The target was a DUF2147 domain-containing protein from the Bacteroidota/Chlorobiota group.

Target sequence: MLRLKAIIFLTILVTTYSFAQQADEIIGKYRLPNKLDVEIFKSNGKYSGKIIALGNFDEGQTTDINNPEKSKRSNPLLGMVIIKNLEFDKDEKQWINGEMYGPEKGMIFNLKITEMREDDIEAVGSKYFFWKTLKWVKI

Starting minibinder sequence: SYEEFLGQLAEYMSNELTSQLLEFLDDHNPTRAQATAFLRERGLTSPDAIEEVFRIIFKYKFGSDPQ

Every structure and binding effect described here was predicted by computation rather than measured.

The first variant changed the binder's leucine 25 to phenylalanine and arginine 32 to leucine. Its predicted hold on the target was looser. In the parent sequence, Leu25 in helix 2 lay against the target's Tyr128, and Arg32 in helix 3 against its Phe129. The variant could not be placed reliably on the target, so its contacts were unknown.

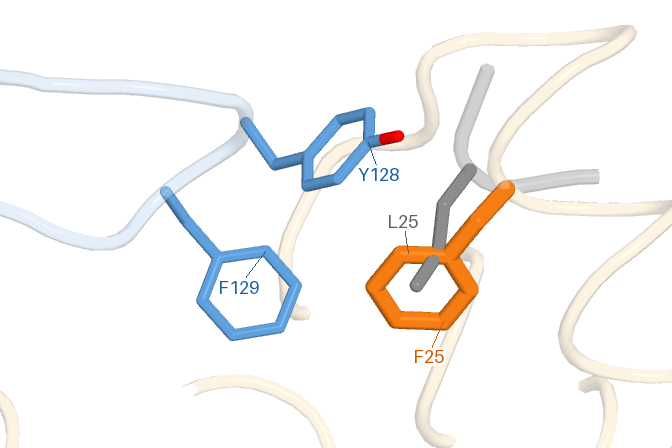
Leucine 25 (old side chain, gray) to phenylalanine (new, orange), with target Tyr128 and Phe129 in blue. Dashes in these pictures mark polar contacts in a single prediction; the text follows the consensus of the predictions, so the two can differ.

Our calculations indicated that asparagine 29 to valine with arginine 32 to glutamine disfavored complex formation. Asn29, in a loop, had only grazed target Tyr128. No dependable binding mode emerged, but the shorter glutamine may have covered target Phe129 less well than arginine.

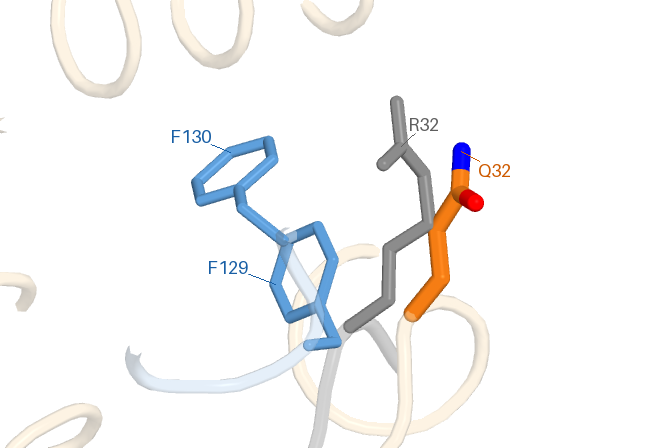
Arginine 32 to glutamine, with target Phe129 and Phe130.

When arginine 32 to valine and phenylalanine 62 to proline were introduced, the predicted complex was weaker and its geometry uncertain. Phe62 in helix 4 had rested on target Met107, Phe109 and Lys127. Proline removed that aromatic ring and may also have disturbed the helix.

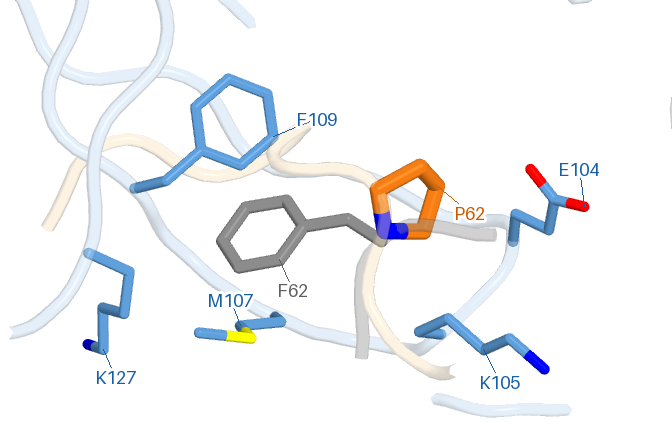
Phenylalanine 62 to proline, overlaid on the parent pose, with target Met107, Phe109 and Lys127.

Next came phenylalanine 54 to valine and proline 66 to leucine. The computed hold was looser, with no settled placement. Phe54 in helix 4 had met target Phe129 and Phe130, rings that valine was perhaps too small to bridge. Pro66, in the tail, had only brushed target Phe130 and Trp131.

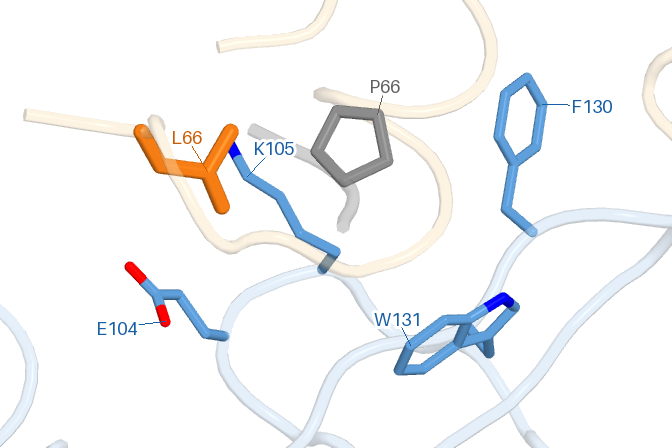
Proline 66 to leucine, overlaid on the parent pose, with target Phe130 and Trp131.

Calculations indicated that leucine 25 to methionine with phenylalanine 54 to isoleucine disfavored binding. The original residues had together touched target Tyr128, Phe129 and Phe130, while the new contacts were unresolved. Both replacements were nonpolar, suggesting that shape mattered as well as hydrophobicity.

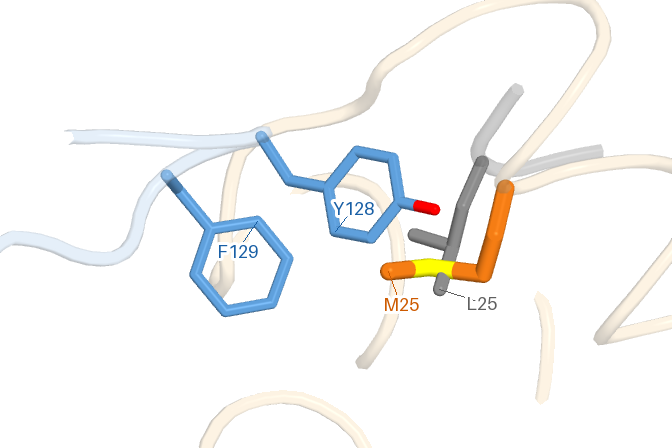
Leucine 25 to methionine, overlaid on the parent pose, with target Tyr128 and Phe129.

With aspartate 26 to methionine and phenylalanine 62 to tryptophan, the modelled complex was weaker and poorly defined. Asp26 in helix 2 had lain against target Tyr128 and hydrogen-bonded to it. Methionine was a poor substitute as an acceptor, and tryptophan may have been too bulky for the site of Phe62.

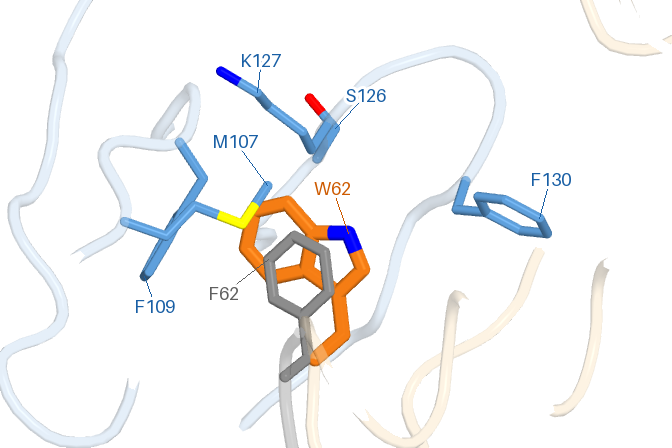
Phenylalanine 62 to tryptophan, overlaid on the parent pose, with target Met107, Phe109 and Lys127.

Another variant changed threonine 31 to isoleucine and phenylalanine 58 to valine. Its predicted grip was looser and its orientation unclear. Thr31, in a loop, had scarcely reached target Phe129, whereas Phe58 in helix 4 had leaned on target Phe130, to which valine probably offered less surface.

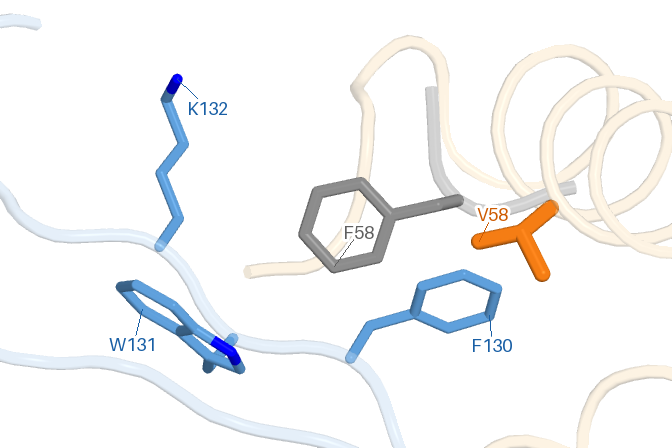
Phenylalanine 58 to valine, overlaid on the parent pose, with target Phe130, Trp131 and Lys132.

By our calculations, phenylalanine 62 to glutamate with glutamine 67 to methionine disfavored association. The terminal Gln67 had formed a backbone-to-backbone hydrogen bond with target Trp131 and touched the adjacent Lys132. The variant gave no trustworthy structure, but a charge at position 62 probably suited target Met107 and Phe109 poorly.

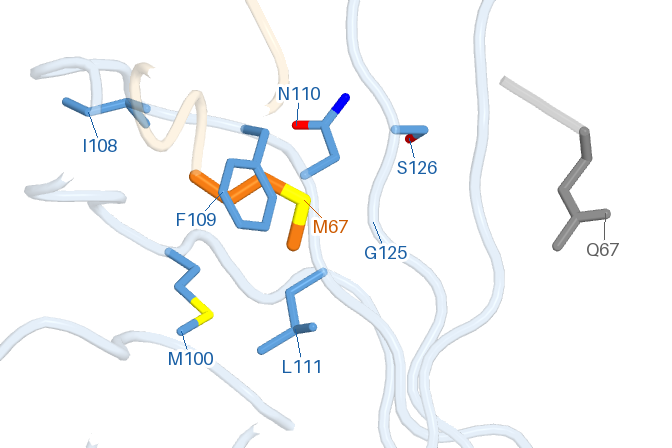
Glutamine 67 to methionine, overlaid on the parent pose, with target residues including Phe109, Gly125 and Ser126.

When phenylalanine 54 to valine was paired with glutamine 67 to glutamate, the predicted complex was weaker, with undetermined contacts. Both variants carrying Val54 had now fared worse, consistent with a need for the ring beside target Phe129 and Phe130, though neither isolated that mutation.

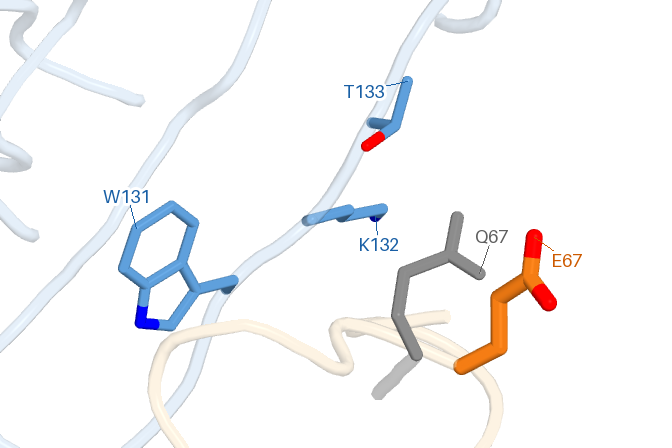
Glutamine 67 to glutamate, with target Trp131, Lys132 and Thr133.

The next mutations were leucine 25 to proline and phenylalanine 54 to tyrosine. The modelled hold was looser, and no clear arrangement formed. Proline may have distorted helix 2 beside target Tyr128, while tyrosine added a polar hydroxyl to a ring that had faced nonpolar partners.

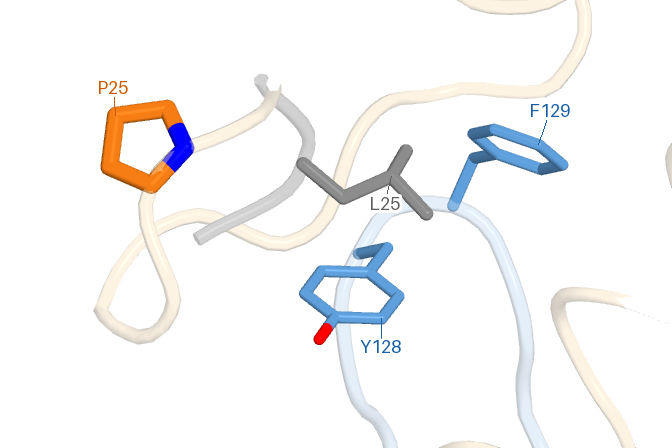
Leucine 25 to proline, overlaid on the parent pose, with target Tyr128 and Phe129.

Our calculations showed proline 30 to glutamine with phenylalanine 54 to aspartate disfavoring the complex. The loop residue Pro30 had made only glancing contact with target Phe129. The new contacts were uncertain, but burying aspartate against target Phe129 and Phe130 would likely have been costly.

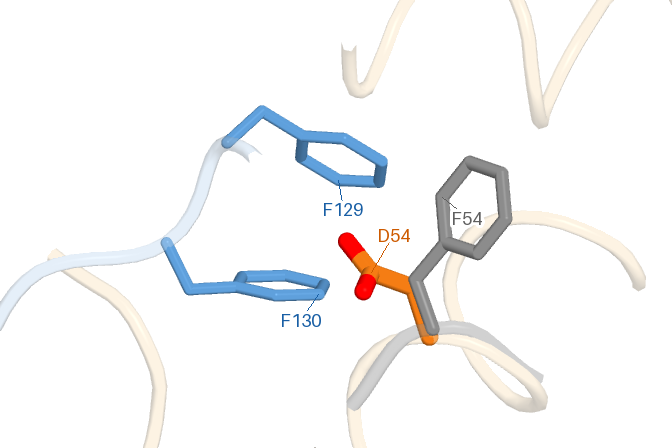
Phenylalanine 54 to aspartate, overlaid on the parent pose, with target Phe129 and Phe130.

When phenylalanine 54 to leucine and aspartate 65 to asparagine were introduced, the computed complex was weaker and lacked a reliable geometry. Asp65 in the tail had hardly touched target Lys132, so losing the ring at position 54 seemed the likelier cause.

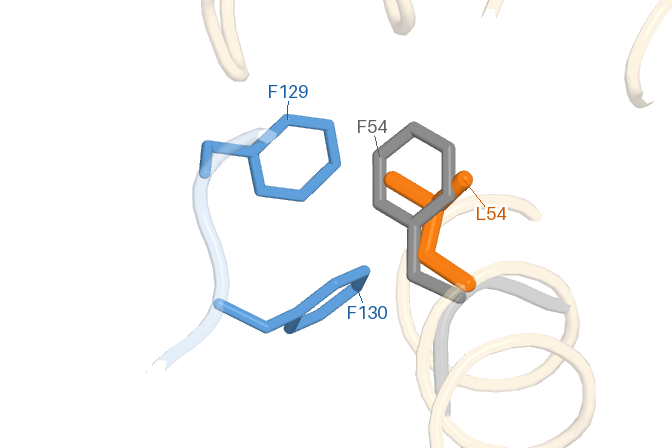
Phenylalanine 54 to leucine, overlaid on the parent pose, with target Phe129 and Phe130.

The following variant, still made from the starting design, changed arginine 32 to lysine and serine 64 to threonine. Its predicted hold was tighter. Lys32, long and positively charged like arginine, stayed against target Phe129. In the tail, Ser64 had hydrogen-bonded to target Lys132, whereas Thr64 rested against it. These contacts did not clearly explain the gain. The variant became the parent sequence.

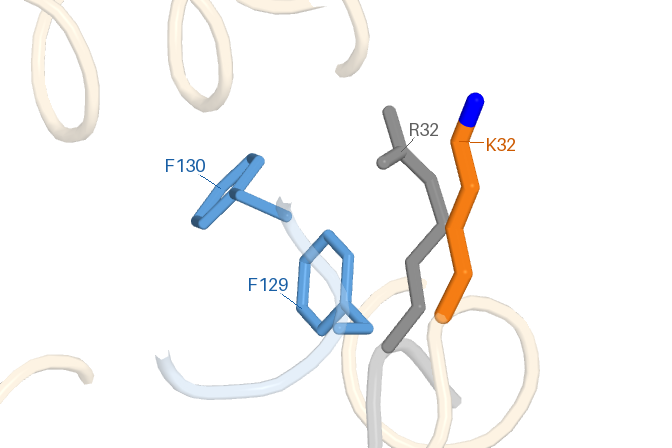
Arginine 32 to lysine, with target Phe129 and Phe130.

Calculations indicated that threonine 64 to tyrosine with glutamine 67 to tyrosine disfavored binding relative to the new parent sequence. Thr64 had touched target Lys132, and Gln67 both Trp131 and Lys132. The variant could not be positioned with confidence, and two large rings may have fitted poorly along that strand.

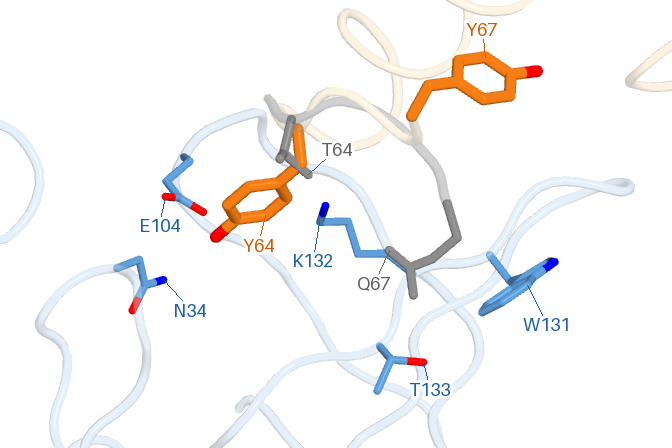
Threonine 64 and glutamine 67 to tyrosine, overlaid on the parent pose, with target Trp131, Lys132 and Thr133.

With aspartate 26 to tryptophan and glutamine 67 to tryptophan, the predicted complex was far weaker, and its contacts could not be assigned. Losing the aspartate that hydrogen-bonded to target Tyr128 was a plausible cause, as was the added bulk at either position.

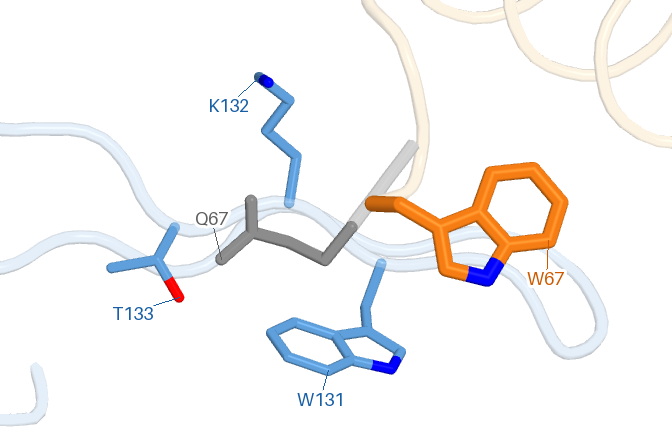
Glutamine 67 to tryptophan, overlaid on the parent pose, with target Trp131, Lys132 and Thr133.

Then came lysine 61 to tyrosine and glutamine 67 to aspartate. The predicted hold was far tighter. Lys61 in helix 4 had touched target Met107 and Tyr128, and Tyr61 kept both while also reaching Lys127 and Phe130. Elsewhere, Leu25 gained contact with target Phe129, Ile57 with target Phe130, and Phe58 with target Lys132.

The end of the tail, meanwhile, let go. Asp67 had no lasting partner, giving up the backbone bond to target Trp131. Asp65 lost a backbone hydrogen bond to target Lys132, and Pro66 left target Phe130. Broader packing around Tyr61 plausibly outweighed these losses, although neither mutation was tried alone. Both were carried into the parent sequence.

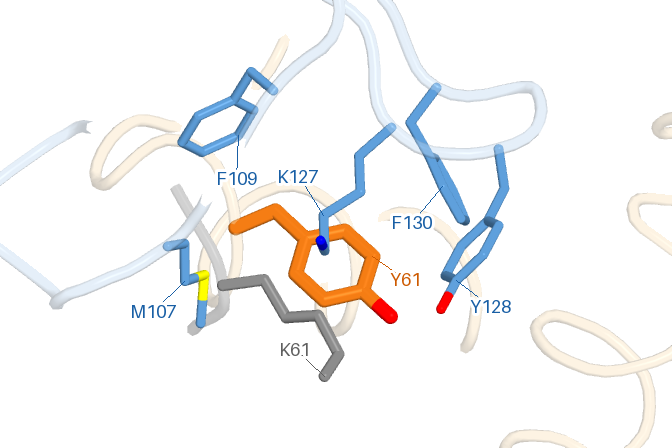
Lysine 61 to tyrosine, with target Met107, Phe109, Lys127, Tyr128 and Phe130.

Our calculations indicated that leucine 25 to phenylalanine with phenylalanine 62 to valine strongly disfavored complex formation. Phe25 kept leucine's contacts with target Tyr128 and Phe129 and added Phe130. Val62 still touched target Phe130, Trp131 and Lys132 but no longer reached Phe109, Gly125 or Ser126. The binder's Phe54 and Tyr61 also lost target Phe130, and Thr64 lost a hydrogen bond to target Lys132 present in the latest parent sequence. Valine may have left a gap while Phe25 crowded its neighbours.

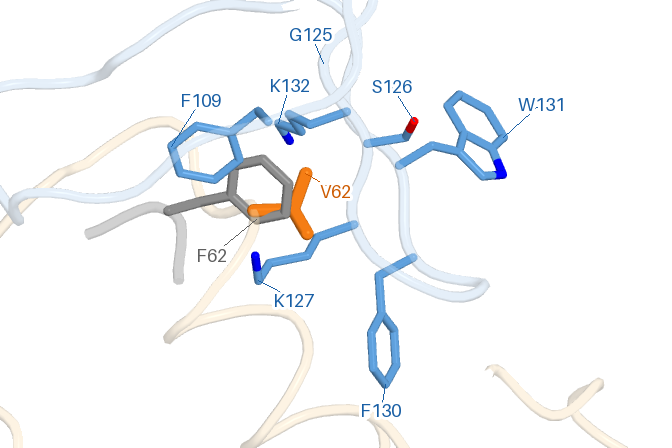
Phenylalanine 62 to valine, with target Phe109, Gly125, Ser126, Phe130, Trp131 and Lys132.

The best design overall carried arginine 32 to lysine, lysine 61 to tyrosine, serine 64 to threonine and glutamine 67 to aspartate. It was predicted to bind far better than the start, through a confidently modelled interface.

Final sequence: SYEEFLGQLAEYMSNELTSQLLEFLDDHNPTKAQATAFLRERGLTSPDAIEEVFRIIFKYYFGTDPD

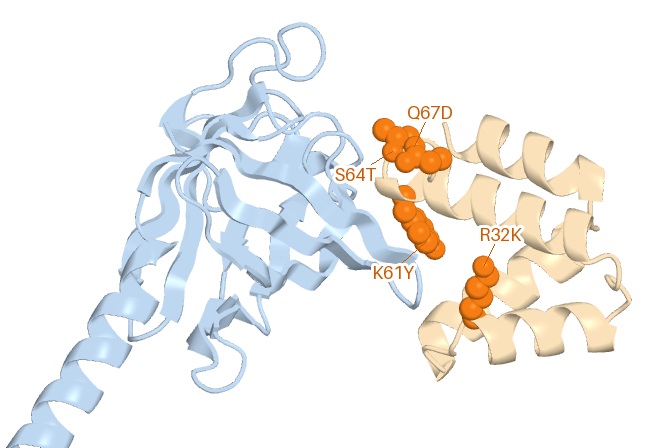
The final complex, with the target pale blue, the binder pale orange and the mutated side chains as orange spheres.

The predictions favored a binder that surrounded the target's Tyr128, Phe129 and Phe130 with aromatic and other nonpolar side chains. Helix 4 supplied most of them: Phe54, Ile57 and Phe58 around target Phe130, Tyr60 on target Met107, Tyr61 reaching from Met107 to the target's aromatic stretch, and Phe62 across the target's strands. Leu25, Ala35 and the long chain of Lys32 covered target Phe129. Small polar residues provided the hydrogen bonds, Asp26 to target Tyr128 and Thr64 to target Lys132, while contact from position 67 was dispensable.

The predictions disfavored variants that replaced phenylalanine at binder position 54, 58 or 62, even with another aromatic at 54 or 62. They also disfavored those that replaced Leu25 or Asp26, put an uncharged residue at 32, placed proline in a helix or added large rings to the tail. Because mutations always came in pairs, each single-position preference remained an inference.